How can a small protein grip a surface that mixes charged side chains, oily patches and exposed backbone? Each calls for a different partner, and any polar group that gets buried needs a replacement for the water it loses. Here the surface belongs to the [ribosomal protein bS18]-alanine N-acetyltransferase from Desulfobulbales, and the partner is a 68-residue minibinder.

Target sequence: MQKAWSDRILVKAMASNDVEAVVDLEKQVFSPWNKSLIKSELKYASSIALVVKTAGELAGWCCCRYENTEAELLKMTVAEKWRRRSVATRLLNALESRLRAMSVESLYLEVRAKNVPATTFYNQAGFTVTGRRINYYSQPNDHALILQKLLYDH

Starting binder: MITLTHRRLSDHEVEFTARDGDVVMTTIIEFEEVTAETIARAGRAELRHFIRFLEAGPDFAERREAAL

Predicted complex (target, then binder):
């Protein structure tokens, strides 16, 4: 127990003292969110915001809103250093567990149509394409794929 | 009062228009098949998206994205 403690990858509810680290993480992506938007999602009542920390570093974050039986994952970002190290899987599993506890039945998200690593990951995680927002992204231009996963008790 | 309307553009495309007074957001969504169920589900999602657009104000340009 003691020996492996510092190597644990921990998924936790995001707190206000995580905001600066999340802002810094967002600088690594095409569509970064600013501090004001991150803070507003943290304060939203029917929301879940999660962080992954390992060795004292913030490795990833996500935020999600839910209403009735539907939820929308609004942002997920994994630090470049920690990609392909199961950080996204751990975030998604923790999010889904919390959503199931709230009787949410469907989880939706958007991702750039040309983001092959992300679309591959979500397909392997059980998401399917249900639609496309035409020219949703810019710099560069891209469509948003709309993906859905049906949540079931495992 | 917020209103949401839709207009079928083709066998695969629906235009959604959300409005709150003078604030209007229009989105075109492409589906594999346009059905009453896909329109209803997408309409709920577009309404939530519009409400977030209203909340974001100057932050609207920041897009939602589940990137890796």
């Amino acid at each position: 127990m003691q020996k492996a403690w510092s190597d644990r990858i921990l998924v936790k509810a995001m707190a206000s003292n995580d905001v600066e680290a999340v802002v810094d993480l967002e600088k690594q992506v095409f569509s970064p969110w600013n501090k004001s938007l991150i803070k507003s999602e943290l304060k939203y009542a029917s929301s879940i915001a999660l962080v992954v920390k390992t060795a004292g570093e913030l490795a990833g974050w996500c935020c999600c809103r839910y209403e009735n039986t539907e939820a929308e994952l609004l942002k997920m970002t994994v630090a470049e250093k920690w990609r392909r190290r199961s950080v996204a899987t751990r975030l998604l599993n923790a999010l889904e567990s919390r959503l199931r506890a709230m009787s949410v039945e469907s989880l939706y998200l958007e991702v750039r149509a040309k983001n092959v690593p992300a679309t591959t990951f979500y397909n392997q995680a059980g998401f399917t394409v249900t639609g496309r927002r035409i020219n949703y992204y810019s710099q560069p231009n891209d469509h948003a794929l709309i993906l859905q996963k049906l949540l079931y008790d495992h | 009062m917020i209103t949401l309307t839709h207009r079928r553009l083709s066998d695969h495309e629906v235009e959604f228009t959300a409005r709150d007074g003078d604030v209007v957001m229009t989105t075109i969504i492409e589906f594999e098949e346009v059905t009453a169920e896909t329109i209803a589900r997408a309409g709920r999602a577009e309404l939530r998206h519009f409400i977030r657009f209203l909340e974001a104000g100057p932050d609207f340009a920041e897009r939602r994205e589940a990137a890796l």

All structures and outcomes are computed rather than measured, with each effect drawn from a comparison of predicted interfaces. Substitutions are always in the binder.

## Design 1: position 67

Does Ala67Phe disrupt the binder's association with the target? Yes, association is predicted to suffer. Either residue, in the binder's tail, makes a backbone hydrogen bond with target Met76, so the ring adds no steady contact. Nearby, binder Glu65 loses its hold on target Leu74 and Tyr137, suggesting that the bulk displaces the tail.

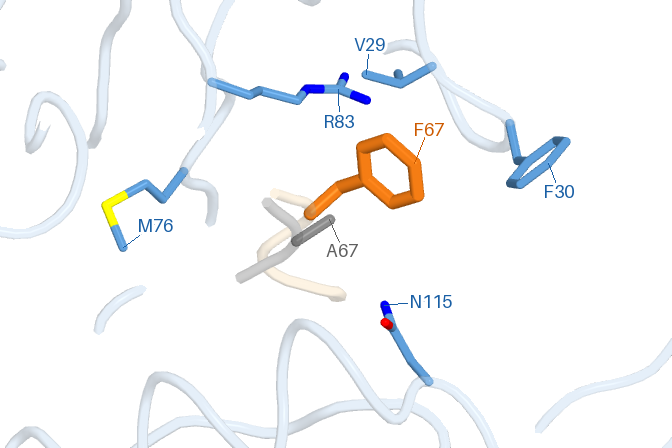
Ala67Phe near target Phe30, Met76 and Asn115, with the old side chain gray, the new one orange and target residues blue. Only one of the repeated predictions is pictured each time, with dashes for its possible hydrogen bonds; the discussion ignores those that don't recur across predictions.

## Design 2: positions 52 and 59

What would you expect Arg52Gln and Asp59Met to do to binding? They are predicted to weaken it. On the binder's first helix, Arg52 forms a salt bridge with target Glu41 and lies against Trp33, Arg65 and Leu74, all of which glutamine only grazes. On the second helix, methionine gives up aspartate's hydrogen bonds to target Asn34 and Ser36. Either loss could be responsible.

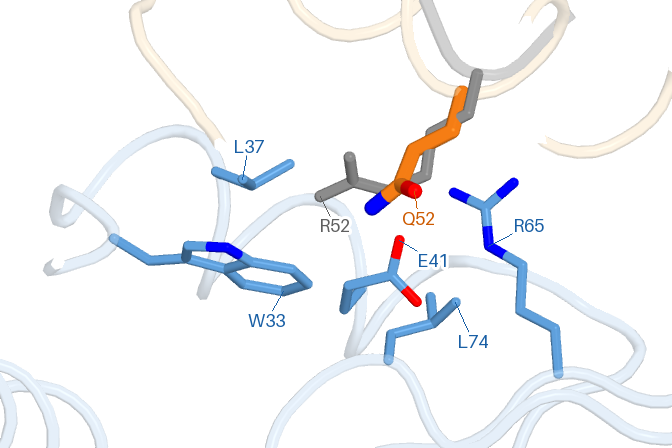
Arg52Gln beside target Trp33, Glu41, Arg65 and Leu74.

## Design 3: position 64

Suppose you could order Arg64Ala: would it bind better or worse than the best design so far? Worse; predicted binding drops. This tail arginine pairs with target Glu72 and Glu110 and rests against Leu74 and Tyr136. Alanine keeps only the backbone hydrogen bond to target Tyr137, so both charge and reach probably matter.

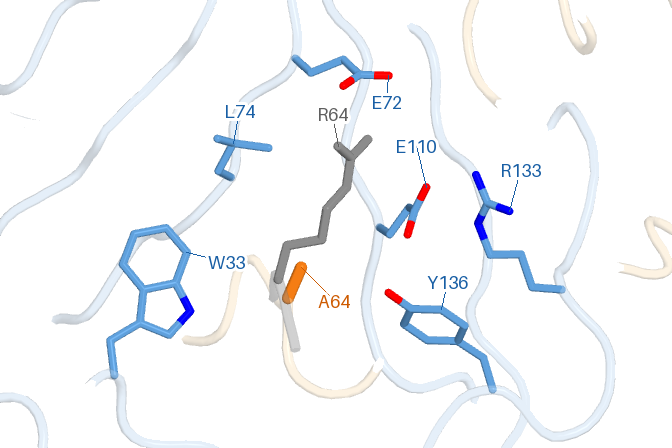
Arg64Ala among target Glu72, Leu74, Glu110 and Tyr136.

## Design 4: positions 29, 66 and 67

How would Ile29Val, Ala66Val and Ala67Ile change engagement with the target? They greatly weaken it in the model. Binder positions 66 and 67 lose all steady contact, including backbone hydrogen bonds to target Glu110, Tyr122 and Met76. On the binder's third strand, Val29 scarcely reaches target Ile146. The branched residues may dislodge the tail, though no substitution is isolated.

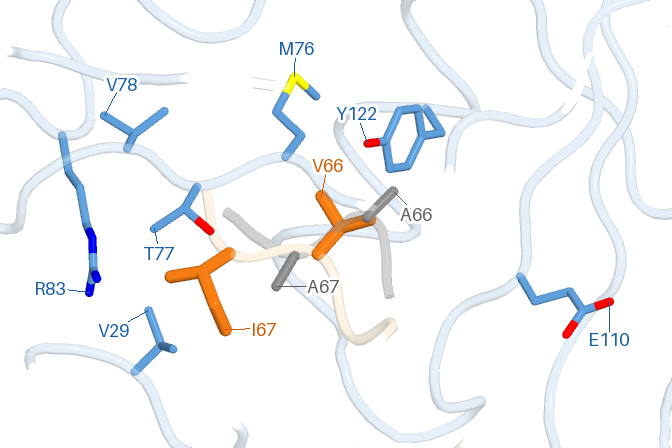
Ala66Val and Ala67Ile near target Met76, Glu110 and Tyr122.

## Design 5: position 46

Does Glu46Asp improve complementarity at the interface? No, predicted binding worsens. Either acid reaches from the first helix to form a salt bridge with target Arg133. Aspartate's shorter chain may strain the pairing, but the contacts do not explain the decline.

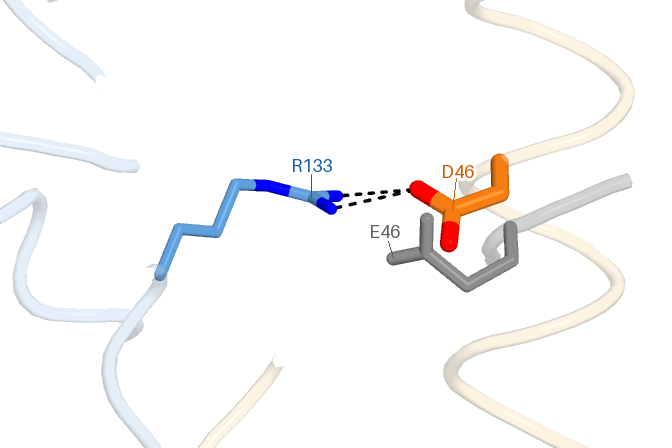
Glu46Asp beside target Arg133.

## Design 6: positions 29 and 46

Do Ile29Val and Glu46Asn make the binder stickier? No, it is predicted to be less sticky. Valine withdraws from target Ile146, and neutral asparagine turns the salt bridge with target Arg133 into a hydrogen bond. The tail also loses backbone bonds to target Leu74 and Met76. The blame cannot be assigned to either substitution alone.

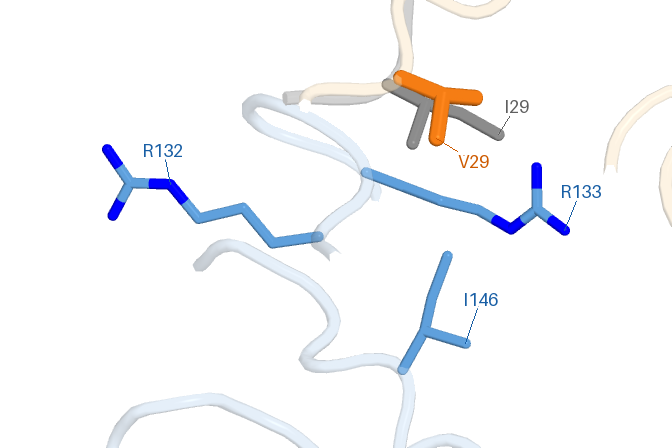
Ile29Val near target Arg132, Arg133 and Ile146.

## Design 7: positions 41 and 45

Do Arg41Phe and Ala45Met disrupt association? No, they are predicted to promote it, and both are carried forward. On the first helix, phenylalanine keeps arginine's contact with target Tyr108 and adds Gln148. One turn along, alanine only brushes target Glu72, whereas methionine reaches Tyr108 and Ile146. Together they plausibly bury a hydrophobic patch, outweighing the loss of binder Arg48's salt bridge to target Glu72 and some backbone bonding in the tail.

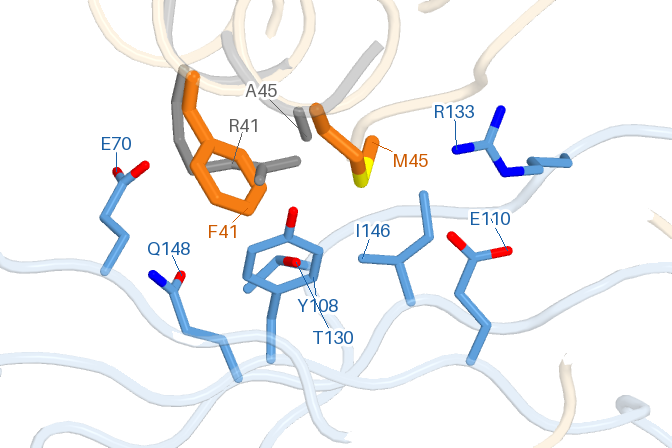
Arg41Phe and Ala45Met near target Tyr108, Ile146 and Gln148.

## Design 8: position 45

What should Met45Pro do to the strength of binding, if anything? It is expected to weaken it severely. Methionine's packing against target Tyr108 and Ile146 all but disappears, and binder Arg48 loses its hydrogen bond to that tyrosine. Proline also lacks the amide hydrogen that a helix relies on, so it may distort the first helix.

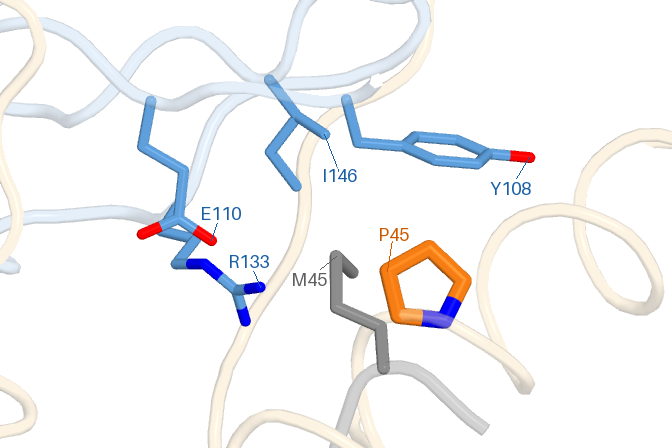
Met45Pro near target Tyr108, Arg133 and Ile146.

## Design 9: positions 31 and 60

Would a variant with Phe31Leu and Phe60Trp bind better or worse than the best design so far? Neither; predicted binding is about the same, and the pair is not kept. Binder loop position 31 only skims target Thr130 with either residue. On the second helix, phenylalanine's packing against target Leu37 gives way to tryptophan's glancing contacts with Trp33, Leu37 and Tyr136, with no evident net benefit.

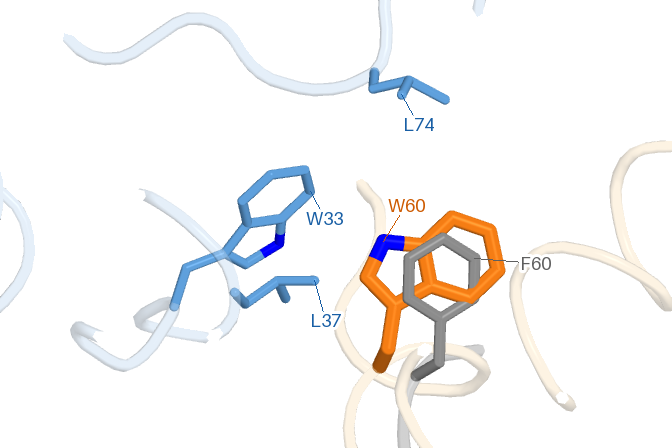
Phe60Trp near target Trp33, Leu37 and Leu74.

## Design 10: positions 55, 56 and 63

How would Glu55Leu, Ala56Val and Arg63Lys change engagement? They leave modelled engagement about the same and are not retained. Leucine forfeits a salt bridge with target Arg65, while valine, like alanine, hardly meets target Leu37. Lysine drops a hydrogen bond to target Pro32 but settles against Trp33 and Leu37. With binder Glu62 also gaining a salt bridge to target Arg112, gains and losses may cancel.

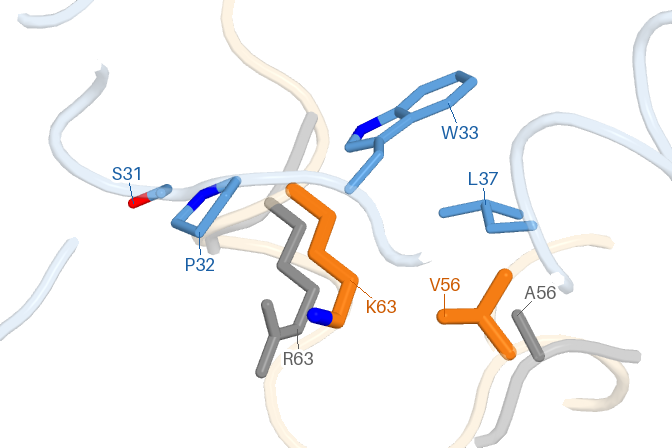
Arg63Lys and Ala56Val near target Pro32, Trp33 and Leu37.

## Design 11: position 30

Does Glu30Met improve the fit at the interface? No, predicted binding is essentially unchanged, and glutamate stays. Methionine loses the salt bridge to target Arg132 but preserves the backbone hydrogen bond with it and the contact with target Ile134. On this strand, backbone pairing seems to matter more than charge.

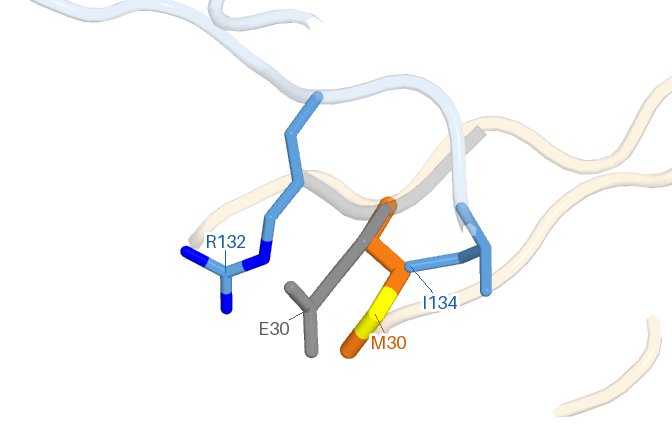
Glu30Met beside target Arg132 and Ile134.

## Design 12: position 52

Does Arg52Phe make the binder stickier? Yes, it is predicted to be stickier, and this becomes the best design so far. Arginine here pairs with target Glu72 and touches Leu74, but lies against the positively charged target Arg65. Phenylalanine instead nestles against target Trp33 and Leu37. Nonpolar packing and relief from repulsion probably repay the lost salt bridge.

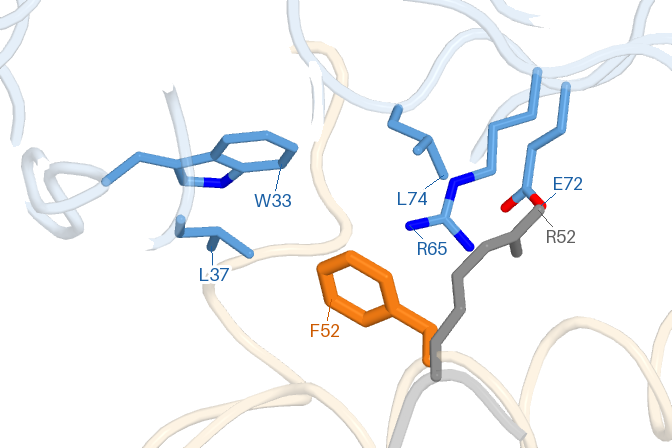
Arg52Phe among target Trp33, Leu37, Arg65 and Glu72.

## Design 13: positions 41, 52 and 60

Do Phe41Arg, Phe52Arg and Phe60Gly disrupt association? Yes, computed association weakens. Binder Arg41 keeps target Tyr108 but loses Glu70 and Gln148. Binder Arg52 leaves target Trp33 and Leu37 for the like-charged Arg65, and glycine gives up contact with target Tyr136. The result fits the earlier gains from phenylalanine, though the cost of each ring's removal is unknown.

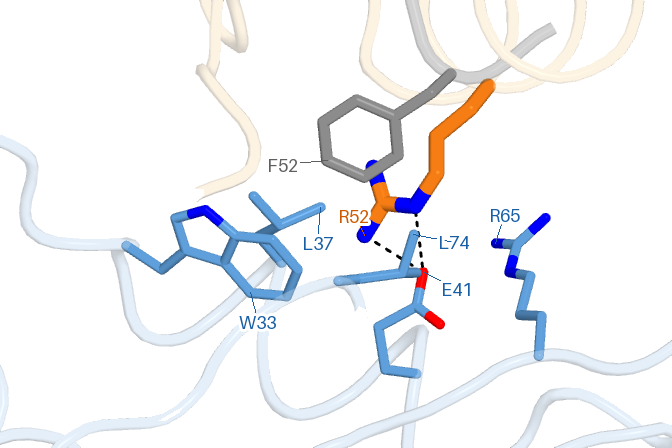
Phe52Arg near target Trp33, Leu37, Arg65 and Leu74.

## Design 14: positions 12, 62 and 67

What would you expect from His12Arg, Glu62Ala and Ala67Gly? They are predicted to strengthen binding, and all are carried forward. Binder loop position 12 has no lasting target contact either way. On the second helix, alanine trades glutamate's contacts with target Ser31, Arg112 and Ser138 for packing against Tyr136. Glycine restores the backbone hydrogen bond to target Met76, which binder Ala67 no longer makes at this stage. Smaller residues may help the tail settle, but none can take sole credit.

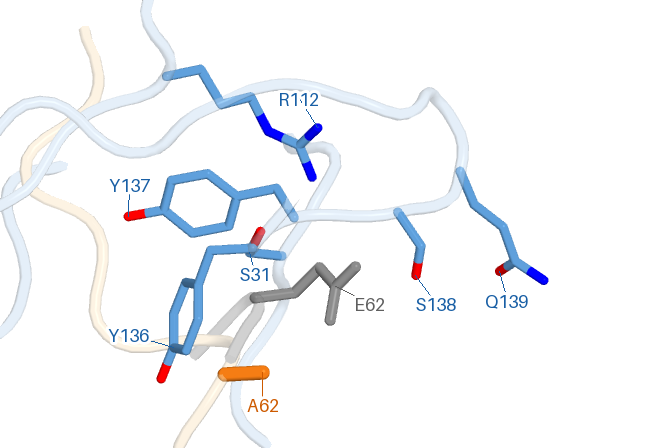
Glu62Ala near target Ser31, Arg112, Tyr136 and Ser138.

## Design 15: position 66

If you ordered Ala66Val, should you expect better or worse binding? Worse; predicted binding falls. Valine keeps alanine's backbone hydrogen bonds and its contacts with target Leu73, Leu109 and Tyr122, and adds Leu74, Lys75 and Met76. However, binder Ile29, Phe41 and Phe52 each lose some packing. Extra bulk in a snug site may shift the rest of the binder.

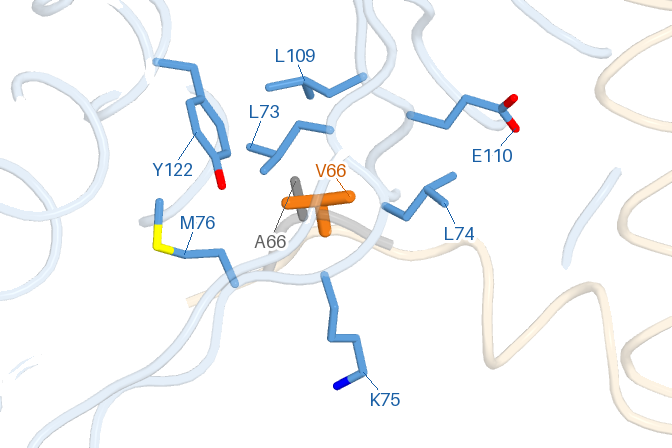
Ala66Val among target Leu73, Met76, Leu109 and Tyr122.

## Design 16: positions 31, 55 and 63

How would Phe31Ile, Glu55Arg and Arg63Glu alter engagement? They sharply weaken predicted engagement. Binder position 31 stays peripheral. Binder Arg55 reaches target Ser40 and Tyr44, but replaces a salt bridge to Arg65 with a like charge. Binder Glu63 hydrogen-bonds to target Ser31 while losing Pro32. The charge reversals are plausible causes, although their effects cannot be separated.

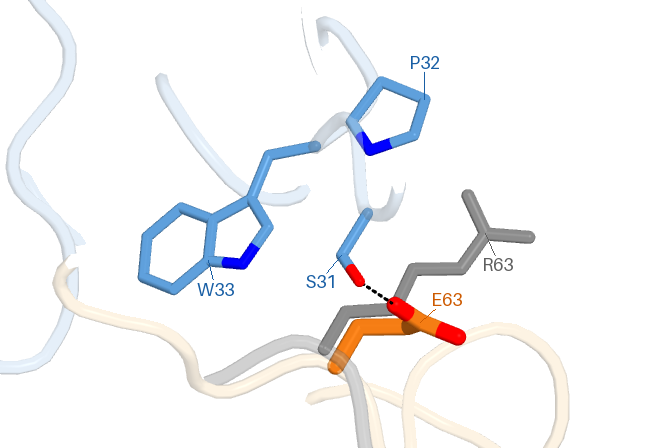
Arg63Glu beside target Ser31, Pro32 and Trp33.

## Design 17: position 31

Does Phe31Tyr improve complementarity? No, modelled binding worsens. Tyrosine lies against target Thr130 and Gly131, where phenylalanine makes only a fleeting approach. Meanwhile, binder Ile29 loses target Ile146, and binder Phe60 loses target Trp33. Contact at the rim may come at the expense of packing elsewhere.

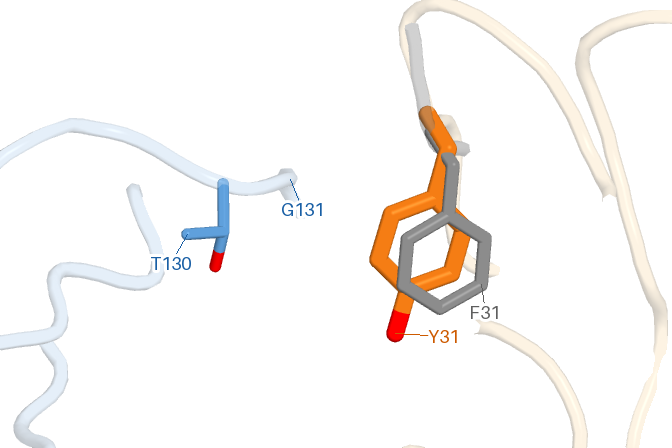
Phe31Tyr beside target Thr130 and Gly131.

## Design 18: positions 45, 52 and 65

Do Met45Phe, Phe52Tyr and Glu65Leu make the binder stickier? No, it is predicted to be far less sticky. Binder Phe45 still covers target Tyr108 and Ile146 but also meets the acidic Glu72 and Glu110. Binder Tyr52 leaves target Trp33 and Leu37. In the tail, leucine loses glutamate's salt bridge to target Arg112 and hydrogen bonds to Ser31 and Met76. Each change could contribute.

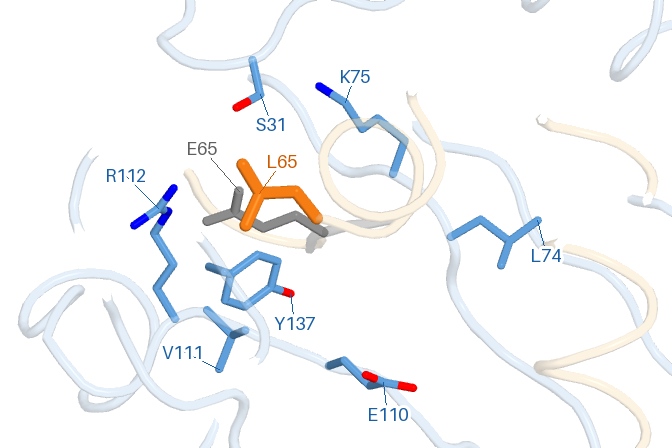
Glu65Leu near target Ser31, Leu74, Arg112 and Tyr137.

## Design 19: positions 52, 62 and 67

Do Phe52Arg, Ala62Lys and Gly67Ala disrupt association? Yes, the predicted disruption is large. Arginine gains a salt bridge with target Glu41, but abandons Trp33 and Leu37 and again brings positive charge beside target Arg65. Lysine loses the contact with target Tyr136, and alanine loses the backbone bond to target Met76. These losses probably add up.

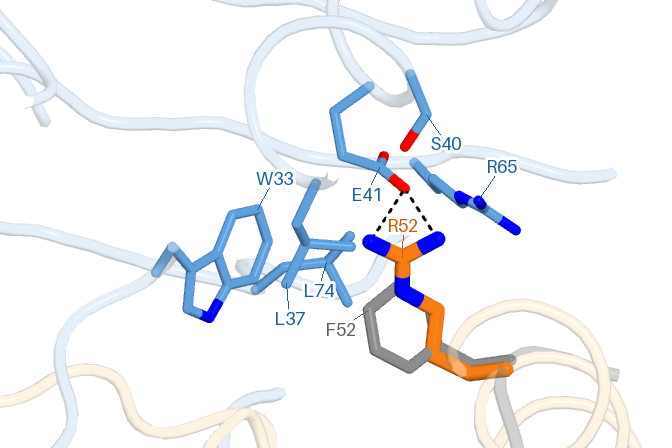
Phe52Arg among target Trp33, Leu37, Glu41 and Arg65.

## What the predictions favor

The best design overall is design 14, which carries His12Arg, Arg41Phe, Ala45Met, Arg52Phe, Glu62Ala and Ala67Gly. It is predicted to bind far better than the starting binder, and its interface is modelled with confidence.

Final binder: MITLTHRRLSDREVEFTARDGDVVMTTIIEFEEVTAETIAFAGRMELRHFIFFLEAGPDFAARREAGL

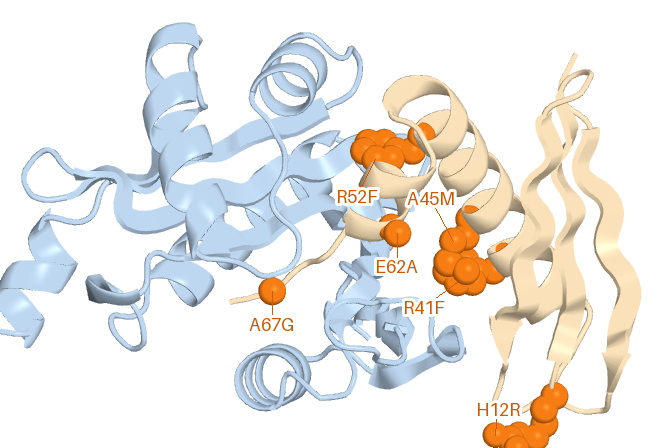
The whole final complex, with the target pale blue, the binder pale orange and side chains that differ from the start as orange spheres.

Along the binder's first helix, the predictions favor hydrophobic side chains: Phe41 and Met45 together over target Tyr108, and Phe52 against target Trp33 and Leu37. Complementary charges surround them, with binder Arg44 and Arg48 meeting target Glu70, binder Glu46 meeting target Arg133, and binder Glu55 meeting target Arg65. The third strand supplies packing through Ile29 and backbone pairing at position 30, where charge appears dispensable.

In the second helix and tail, the favored binder places Phe60 against target Trp33 and Leu37 and Arg63 against target Ser31 and Pro32. It keeps Ala62, Ala66 and Gly67 small, probably letting the backbone approach its partners. Long charged side chains anchor this stretch, binder Arg64 to target Glu72 and Glu110 and binder Glu65 to target Arg112, while binder Leu68 rests on target Ala118 and Phe121.

Single substitutions in the binder argue against bulk at positions 66 and 67, proline at 45, a shorter acid at 46, alanine at 64, tyrosine at 31 and arginine at 52. Combined substitutions warn, less directly, against reversing the charges at 55 and 63 or removing the acid at 65. Overall, the predictions favor a binder that covers the nonpolar patches, matches the neighboring charges and leaves its tail room to lie close to the target's backbone.